# Mutating a nanobody against a thioredoxin-like protein

The surface covered by this nanobody centred on a helix bearing acidic, polar and aliphatic side chains, flanked by polar loops and a tyrosine from a nearby strand. It belonged to the target, a thioredoxin-like fold domain-containing protein from Bacteroidota.

Target sequence: MKKLFLLIFFFGISATGFCQLKNNSFEEIDSLQQIQKRKTIVFIHTNWCQFCQRMKTATFKNQEIIEKLNSDFYFISFNAEEKRDITFNNQTFKYQPSGNNVGIHELALQLGTQDNQIAYPVLCVLNEKNEIVFQYSNYLSSKDFKVLLEKLQE

Starting nanobody: QVQLQESGGGSVQAGGSLTLSCAASGYTDDSHILGWFRQAPGKENEGVAAITPGGPNTTYADSVKGRFTISRDNAKDTVYLRMNSLKPEDTAIYYCASPDGSNNRKLKWSYWGQGTQVTVSS

A model of the two together, with the target as the first chain:
């Protein structure tokens, strides 16, 4: 009787709430770091990027990846063409238009530029002090992303 | 002016449960993290749990994972900390806190309640 009741509680708590990837804003990160230290994974994308869409529908729908991201990291999905001002690291970053209804957010340039260019998608990993510790500018399959997450936890 | 007020503290035996409440007011919008910290005698203040404004995004210190649950009732402007399976080491003054929204960078938890005592006897 006691063990069965304990198992029911265990199953009920463990089985609910795992399906959805938790998304954070940049403004939340420093406050959350004071509760638990984690690396932050920033997925930098655009609406027109095909590899970005494939990662959204495949890589970031993989349940094992969602569980690891939700438990061990802070995750940010960041559209590089975001128009809203973003405050991060005691600095406000703004959208920078470049004409013809195109432009890029300053924070996307800060986090996503490699070799003087940005190519989407970008995965940018920050430590608990918001320092870049890893960047990668290409498609990541579920298999490759799982390997990356394991390496980041070492 | 942001104001936070805790309630629900008390004394329980080990293995018991308590629920803390924090009434929050004075915010100009609903875009605020709310959190719980605690300070045990002779120890530094430590983060316990936080909840982001969008609902179910919660974060817990390792020491309380699986035992504590933070939740939010936006209709009442109230944050709860349900504490189960309490241990003597959970004995502390528990504070409700929120960061300064205008200065979310530095990003110290700037607004604090007065605290509520939780005592867990062995």
């Amino acid at each position: 009787m006691k063990k069965l009741f304990l198992l029911i509680f265990f199953f009920g708590i463990s089985a609910t709430g795992f399906c959805q990837l938790k998304n954070n804003s940049f403004e939340e990160i420093d406050s959350l770091q004071q509760i638990q230290k984690r690396k932050t994974i920033v997925f930098i994308h655009t609406n027109w990027c095909q590899f970005c869409q494939r990662m959204k529908t495949a890589t970031f729908k993989n349940q094992e990846i969602i569980e690891k991201l939700n438990s061990d990291f802070y995750f940010i999905s960041f559209n590089a063409e975001e128009k809203r001002d973003i405050t991060f690291n005691n600095q406000t970053f703004k959208y920078q238009p470049s004409g013809n209804n195109v432009g890029i957010h300053e924070l996307a340039l800060q986090l996503g530029t490699q070799d003087n260019q940005i190519a989407y998608p970008v995965l940018c990993v920050l430590n608990e002090k918001n320092e870049i510790v890893f960047q990668y500018s290409n498609y990541l399959s579920s298999k490759d992303f799982k390997v990356l997450l394991e390496k980041l936890q070492e | 002016q942001v104001q936070l007020q805790e309630s629900g503290g008390g004394s329980v035996q080990a293995g018991g449960s308590l629920t803390l409440s924090c009434a929050a007011s004075g915010y100009t919008d609903d875009s605020h993290i709310l959190g719980w910290f605690r300070q045990a005698p002779g120890k530094e203040n430590e983060g316990v749990a936080a909840i982001t404004p969008g609902g179910p995004n919660t974060t817990y210190a390792d020491s309380v994972k699986g035992r504590f649950t933070i939740s939010r009732d936006n209709a009442k402007d109230t944050v709860y900390l349900r504490m189960n399976s309490l241990k003597p080491e959970d004995t502390a003054i528990y504070y409700c806190a929120s960061p300064d929204g205008s200065n979310n960078r530095k990003l110290k938890w700037s607004y604090w309640g007065q605290g509520t005592q939780v005592t867990v006897s062995s």

Residues are numbered sequentially along each chain, without an antibody numbering scheme. All structures and effects described here were predicted by a structural model and remain unverified by experiment.

At the start, all three binding loops (CDRs) reached the target. Ile33 in CDR1 lay against target Glu28, CDR2 stretched from target Lys22 to Tyr74, and Trp109 in CDR3 covered target Ser31, Gln34 and Ile35. Each variant was built on and compared with the template, meaning the best design up to that point.

## Isoleucine 33 to tyrosine, threonine 52 to isoleucine, asparagine 57 to valine

These CDR1 and CDR2 mutations brought a large predicted loss. In the template, binder Ile33 and Thr52 rested on target Glu28, while binder Asn57 hydrogen-bonded to the backbone of target Asn23. Valine's side chain cannot form that bond, and the two larger residues may have crowded the helix, but the variant could not be placed reliably.

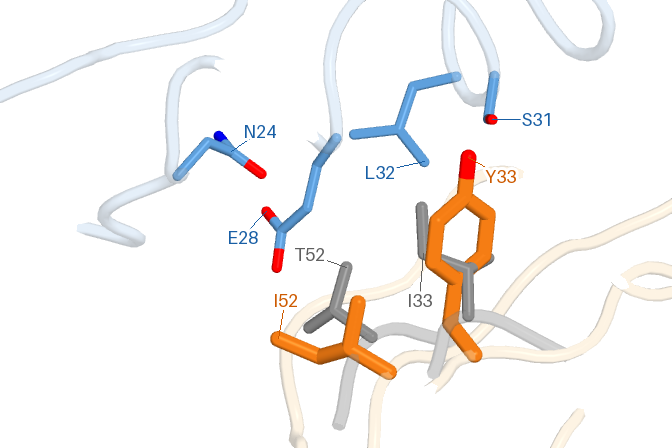
Isoleucine 33 to tyrosine and threonine 52 to isoleucine on the template's pose, with old side chains gray, new ones orange, and target Asn24, Glu28, Ser31 and Leu32 blue. In every panel, a dashed line is a polar contact in that particular model; some don't hold up in repeat predictions, and the text doesn't count them.

## Threonine 52 to valine, threonine 58 to proline

Replacing both CDR2 threonines ranked far worse. Binder Thr52 had contacted target Glu28 and Leu32, whereas Thr58 only grazed target Lys22. No dependable pose emerged, so the lost hydroxyls and proline's backbone restriction remained only possible causes.

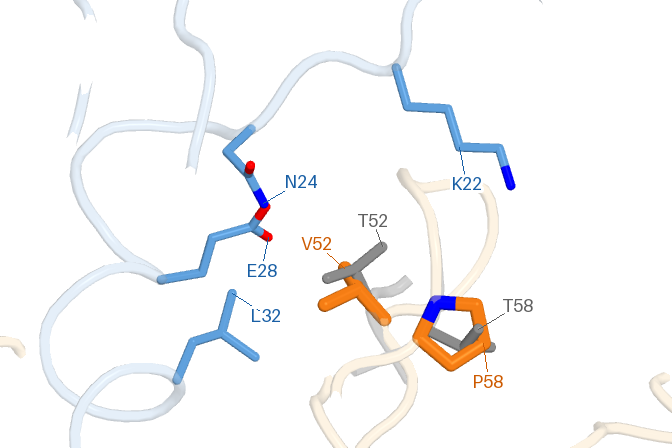
Threonine 52 to valine and threonine 58 to proline, with target Lys22, Asn24, Glu28 and Leu32.

## Proline 99 to glycine, lysine 106 to glutamate

This CDR3 pair was computed to be highly unfavorable. Binder Pro99 had brushed target Ser31, and Lys106 had leaned on target Asn90 with a backbone hydrogen bond. The variant's placement was uncertain. Glycine may have loosened the loop, or glutamate may have been repelled by the helix's acidic residues.

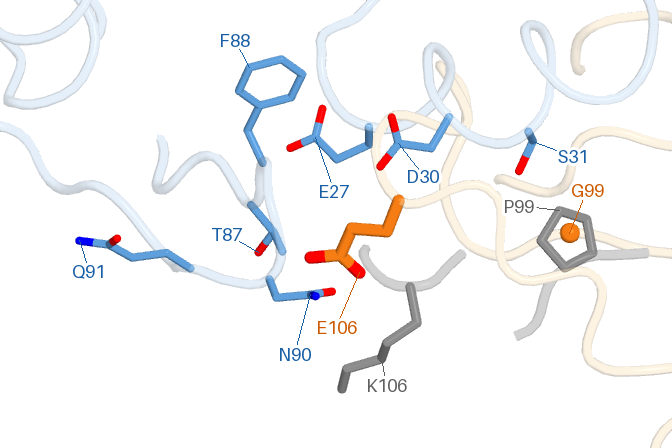
Lysine 106 to glutamate and proline 99 to glycine on the template's pose, near target Glu27, Asp30, Ser31 and Asn90.

## Arginine 105 to serine, tryptophan 109 to phenylalanine

Shrinking these CDR3 side chains left the ranking about level, and the starting template stayed. Binder Phe109 still covered target Ser31, Gln34 and Ile35 but lacked tryptophan's hydrogen bonds to the first two. New hydrogen bonds, including one from binder Ser105 to target Asn90, may have compensated.

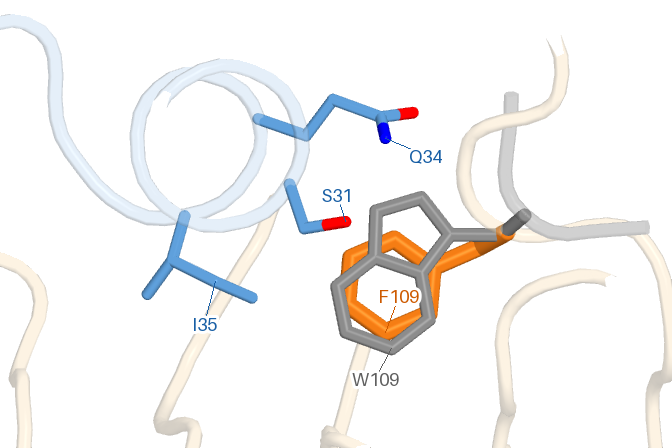
Tryptophan 109 to phenylalanine, with target Ser31, Gln34 and Ile35.

## Serine 102 to glycine, lysine 108 to proline

Glycine and proline in CDR3 gave a predicted gain, and both entered the template. Where binder Lys108 had hardly reached target Gln34, Pro108 sat against Asp30, Ser31 and Gln34. Binder Gly102 made only glancing contacts, but Arg105 gained a salt bridge to target Asp30 as Lys106 released target Asn90. Proline's compact ring plausibly suited the helix surface, though glycine may also have helped reshape the loop.

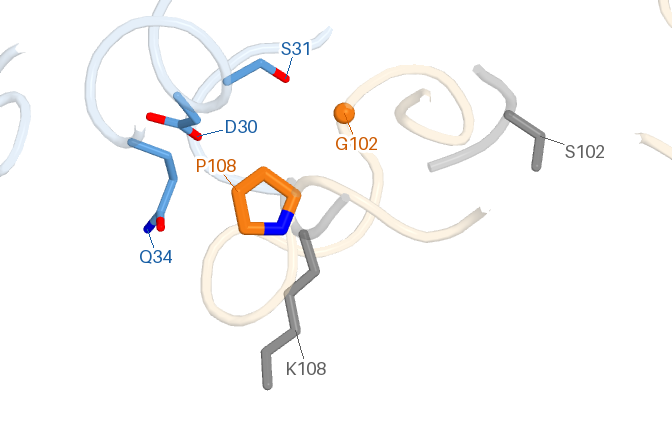
Lysine 108 to proline and serine 102 to glycine, with target Asp30, Ser31 and Gln34.

## Threonine 52 to isoleucine, arginine 105 to serine, tryptophan 109 to tyrosine

By the model, this variant was less likely to bind. The nanobody shifted to another surface, with its Ile52 on target Gln50, Ser105 on target Cys49 and Tyr109 on target Val102. These positions gave up their helix contacts, including the salt bridge to target Asp30, and no single mutation could be blamed.

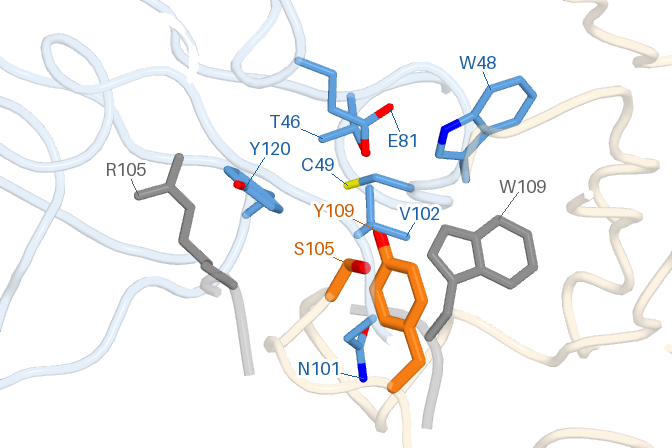
Arginine 105 to serine and tryptophan 109 to tyrosine, template overlaid on the new pose, near target Cys49, Val102 and Tyr120.

## Glycine 101 to arginine, tryptophan 109 to tyrosine

The two CDR3 mutations ranked better and were carried forward. Binder Tyr109 kept the hydrogen bond to the backbone of target Ser31 and the packing against Ser31 and Gln34, though not Ile35. Binder Arg101 found no lasting partner, while Ile33 reached target Ser31 and Asn57 bonded to target Asn24. The smaller ring may have let the other loops settle, but its effect was not isolated.

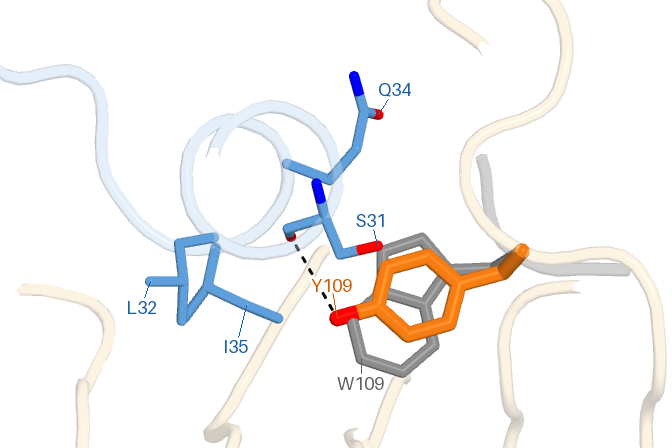
Tryptophan 109 to tyrosine, with target Ser31, Leu32, Gln34 and Ile35.

## Threonine 52 to isoleucine, asparagine 57 to aspartate

A large predicted loss followed these CDR2 mutations. In an altered pose, binder Ile52 met target Trp48, Gln50 and Gln53 instead of Glu28 and Leu32. Binder Asp57 retained none of asparagine's contacts with target Lys22, Asn23 and Asn24. Aspartate has no amide to donate a hydrogen bond, which may have mattered beside this loop.

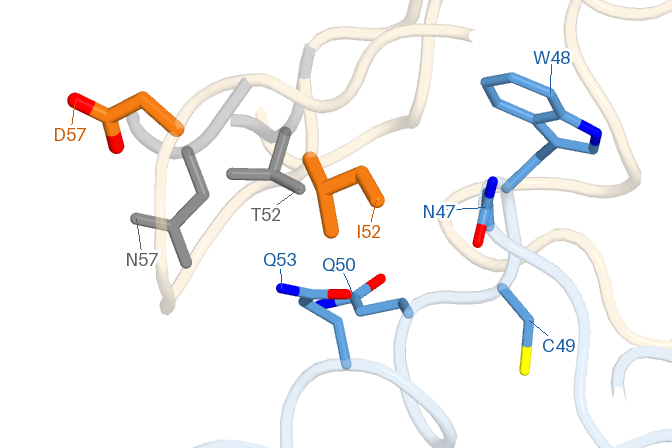
Threonine 52 to isoleucine and asparagine 57 to aspartate, template overlaid on the new pose, near target Trp48, Gln50 and Gln53.

## Asparagine 57 to aspartate, asparagine 104 to threonine

Exchanging these asparagines ranked far worse, and the model settled on no trustworthy arrangement. Binder Asn104 in CDR3 had lacked stable contacts, whereas Asn57 had bonded to target Asn23 and Asn24. Aspartate was therefore the likelier cause, perhaps also because it brought negative charge near target Glu28.

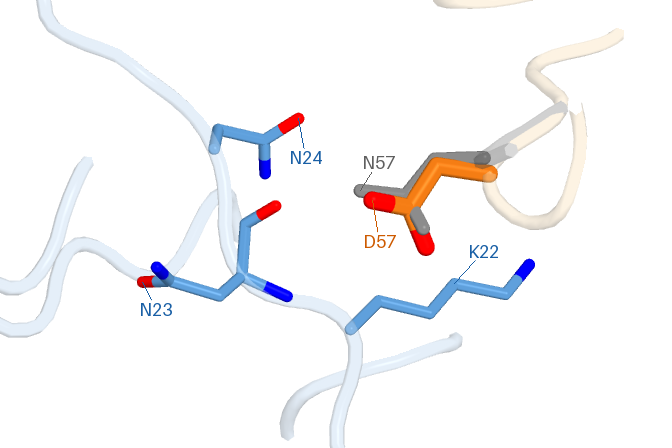
Asparagine 57 to aspartate on the template's pose, near target Lys22, Asn23 and Asn24.

## Proline 99 to tryptophan, asparagine 103 to lysine, arginine 105 to leucine

These CDR3 mutations made binding far less likely, by the model. In this template, binder Pro99 and Arg105 only skimmed target Ser31 and Asn90, respectively, and Asn103 had no regular partner. With no reliable pose for the variant, the contacts did not explain the loss.

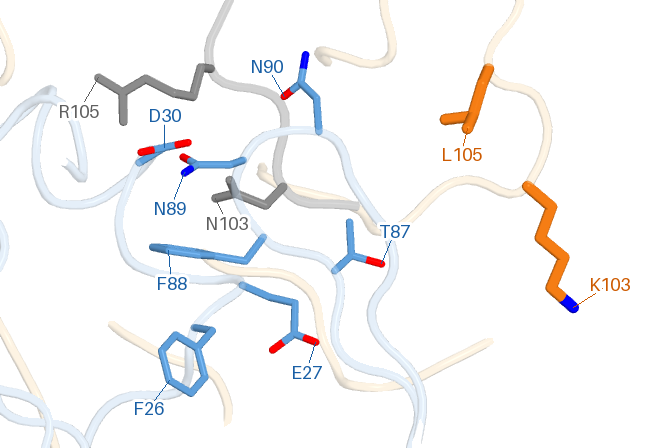
Arginine 105 to leucine and asparagine 103 to lysine on the template's pose, near target Glu27, Asp30 and Asn90.

## Aspartate 29 to serine, histidine 32 to leucine, arginine 105 to serine

This combination in CDR1 and CDR3 was computed to be favorable and became the template. None of the new side chains touched the target consistently, and binder Arg105 had only grazed target Asn90, so direct contacts offered no explanation. Removing binder Asp29 might have eased repulsion from the acidic helix.

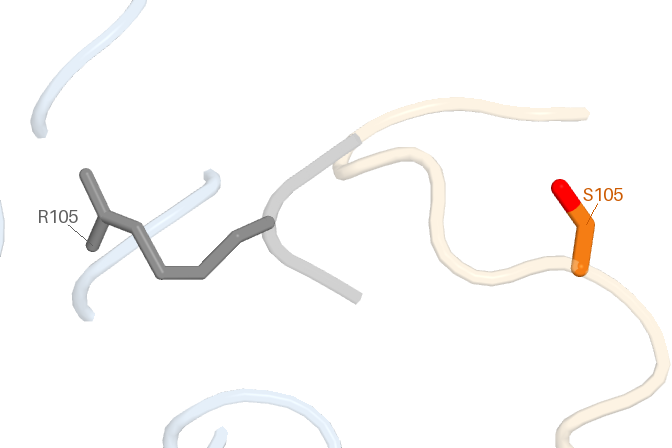
Arginine 105 to serine, template overlaid on the new pose, with no target residue near enough to draw.

## Threonine 52 to isoleucine and asparagine 57 to aspartate, revisited

On the updated template, this pair again ranked far worse. The nanobody moved, putting its Ile52 against target Gln50 and Gln53 and leaving its Asp57 unpartnered. The intervening mutations had apparently not reduced its reliance on the original CDR2 contacts.

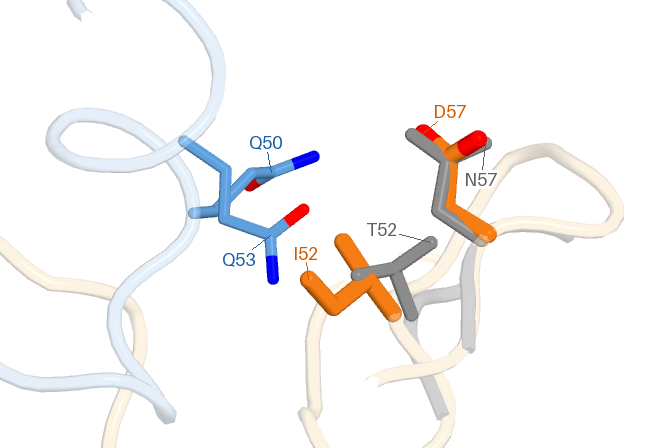
Threonine 52 to isoleucine and asparagine 57 to aspartate, template overlaid on the new pose, near target Gln50 and Gln53.

## Proline 53 to tryptophan, proline 108 to threonine

Replacing these prolines produced a large predicted loss. Binder Pro108 had fitted against target Asp30, Ser31 and Gln34, with a backbone hydrogen bond to Ser31, but threonine merely brushed Gln34. In CDR2, Trp53 lost proline's faint contact with target Glu28. The missing CDR3 packing seemed the simplest explanation, although either loop could have changed shape.

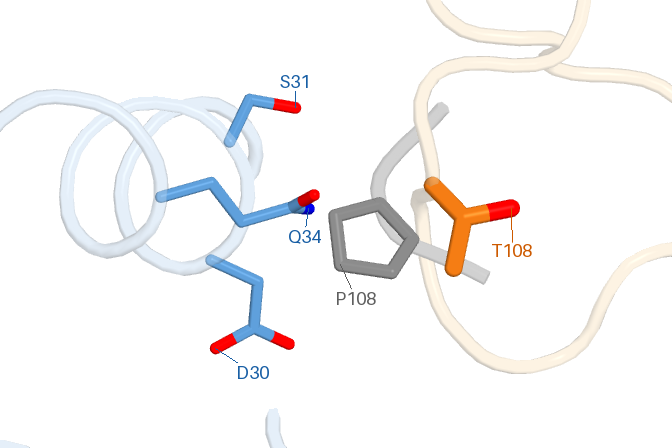
Proline 108 to threonine, with target Asp30, Ser31 and Gln34.

## Proline 99 to arginine, asparagine 104 to threonine

This CDR3 pair was computed to be roughly neutral and was not kept. Binder Arg99 lightly touched target Glu27 as well as Ser31, and position 104 still made no stable contact. Although arginine's charge complemented the helix, no salt bridge appeared.

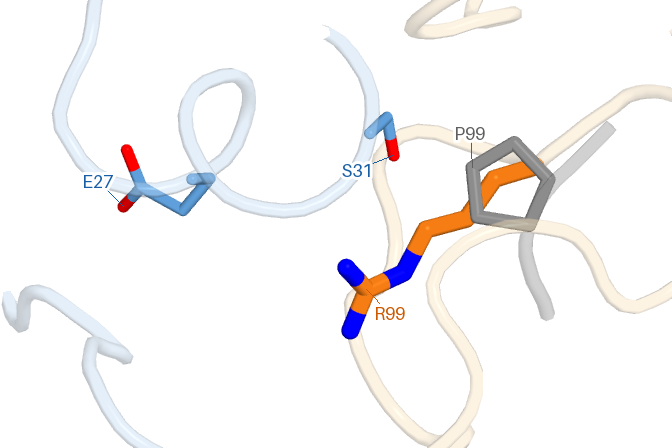
Proline 99 to arginine, with target Glu27 and Ser31.

## Asparagine 57 to aspartate, proline 99 to alanine

The model judged this variant far less likely to bind and could not place it with confidence. Binder Pro99 had scarcely met target Ser31, while Asn57 had held target Lys22 through Asn24. Every variant with Asp57 had suffered a large loss, implicating aspartate even though it was never tried alone.

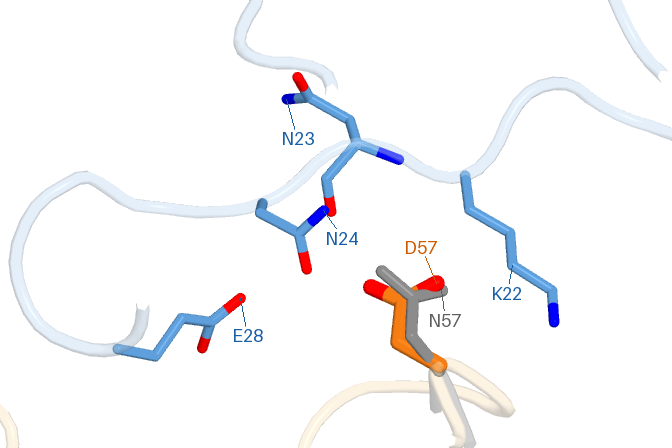
Asparagine 57 to aspartate on the template's pose, near target Lys22, Asn23, Asn24 and Glu28.

## Lysine 106 to tyrosine, proline 108 to arginine

Together, these CDR3 mutations were computed to be strongly unfavorable. Binder Tyr106 gained packing against target Glu27 and backbone bonding to Ser31, but binder Arg108 kept only a marginal contact with target Gln34, which framework Phe37 also released. The new contacts apparently could not replace those of proline.

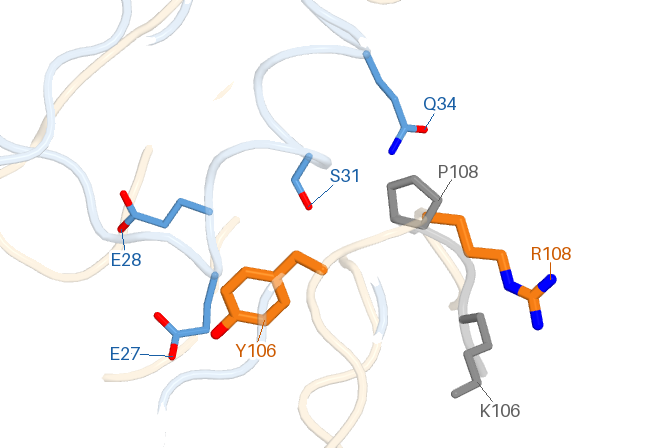
Lysine 106 to tyrosine and proline 108 to arginine, template overlaid on the new pose, near target Glu27, Ser31 and Gln34.

## Asparagine 57 to phenylalanine, threonine 59 to isoleucine

This more hydrophobic CDR2 ranked worse. Binder Phe57 spread over target Lys22, Asn24, Leu32 and Tyr74, and binder Ile59 added target Gln36 and Arg38 to threonine's contacts. However, the hydrogen bonds to target Asn23 and Asn24 vanished. Covering polar groups without bonding to them may have cost more than the packing returned.

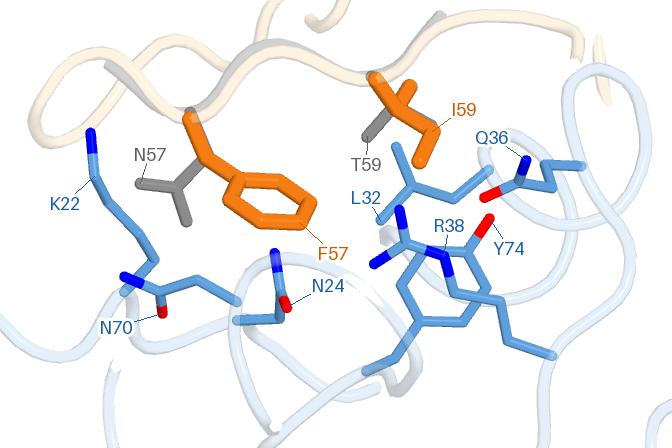
Threonine 59 to isoleucine and asparagine 57 to phenylalanine, with target Lys22, Asn24, Leu32, Arg38 and Tyr74.

## Threonine 59 to phenylalanine, proline 99 to arginine

A predicted gain came from this CDR2 and CDR3 pair, and both were kept. Binder Phe59 stayed against target Tyr74 and traded Ile35 for Lys22 and Leu32, all offering carbon-rich surfaces to a ring. Binder Arg99 only skimmed target Glu27, Asp30 and Ser31. The binder's own Leu32 now met target Glu27 and Glu28, while its Asn57 lost the bond to target Asn24. Because Arg99 had appeared in a neutral variant, phenylalanine was the likelier contributor, though never tested alone.

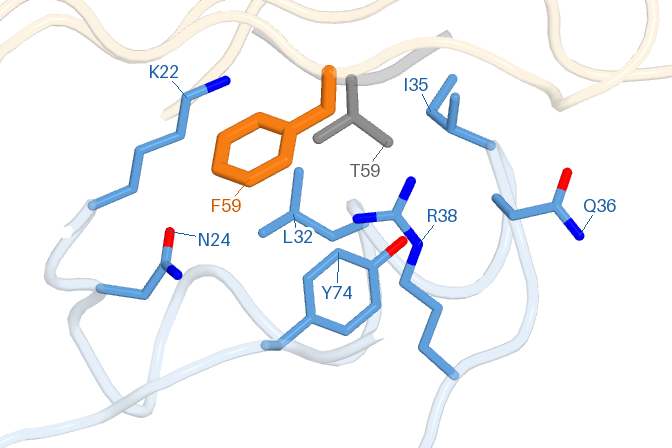
Threonine 59 to phenylalanine, with target Lys22, Leu32, Ile35 and Tyr74.

## What this target wants from a binder

That variant was the best overall, ranking far better than the start with a confidently predicted interface. It carried Ser29 and Leu32 in CDR1, Phe59 in CDR2, and Arg99, Arg101, Gly102, Ser105, Pro108 and Tyr109 in CDR3.

Final nanobody: QVQLQESGGGSVQAGGSLTLSCAASGYTSDSLILGWFRQAPGKENEGVAAITPGGPNTFYADSVKGRFTISRDNAKDTVYLRMNSLKPEDTAIYYCASRDRGNNSKLPYSYWGQGTQVTVSS

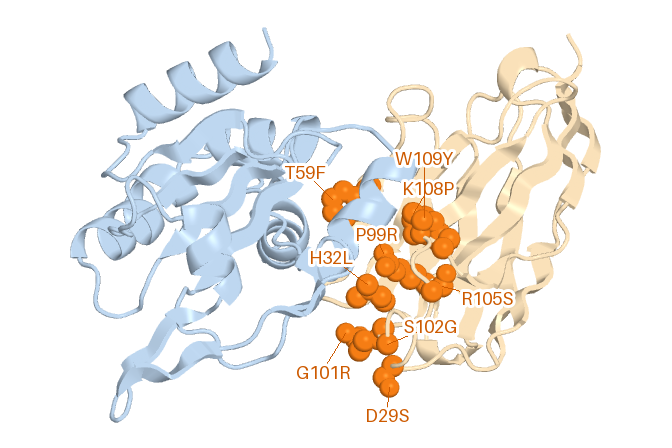
The final complex, with the target pale blue, the binder pale orange and side chains changed from the start as orange spheres.

The predictions favored close coverage of the target helix. In the binder, that meant proline at 108 against target Asp30, Ser31 and Gln34, and an aromatic residue at 109, with tyrosine supplying both packing and a hydrogen bond. Hydrophobic binder residues Leu32, Ile33, Phe37 and Ala50 completed the cover. In CDR2, the predictions favored a small, polar threonine at 52 beside target Glu28, a neutral amide at 57 bonded to the backbone of target Asn23, and a ring at 59 against target Lys22, Leu32 and Tyr74.

They disfavored variants with aspartate or a hydrophobic residue at binder position 57, isoleucine or valine at 52, or a replacement for Pro108. Since mutations always came in groups, these preferences were inferences, but added packing did not appear to make up for losing Asn57 or Pro108.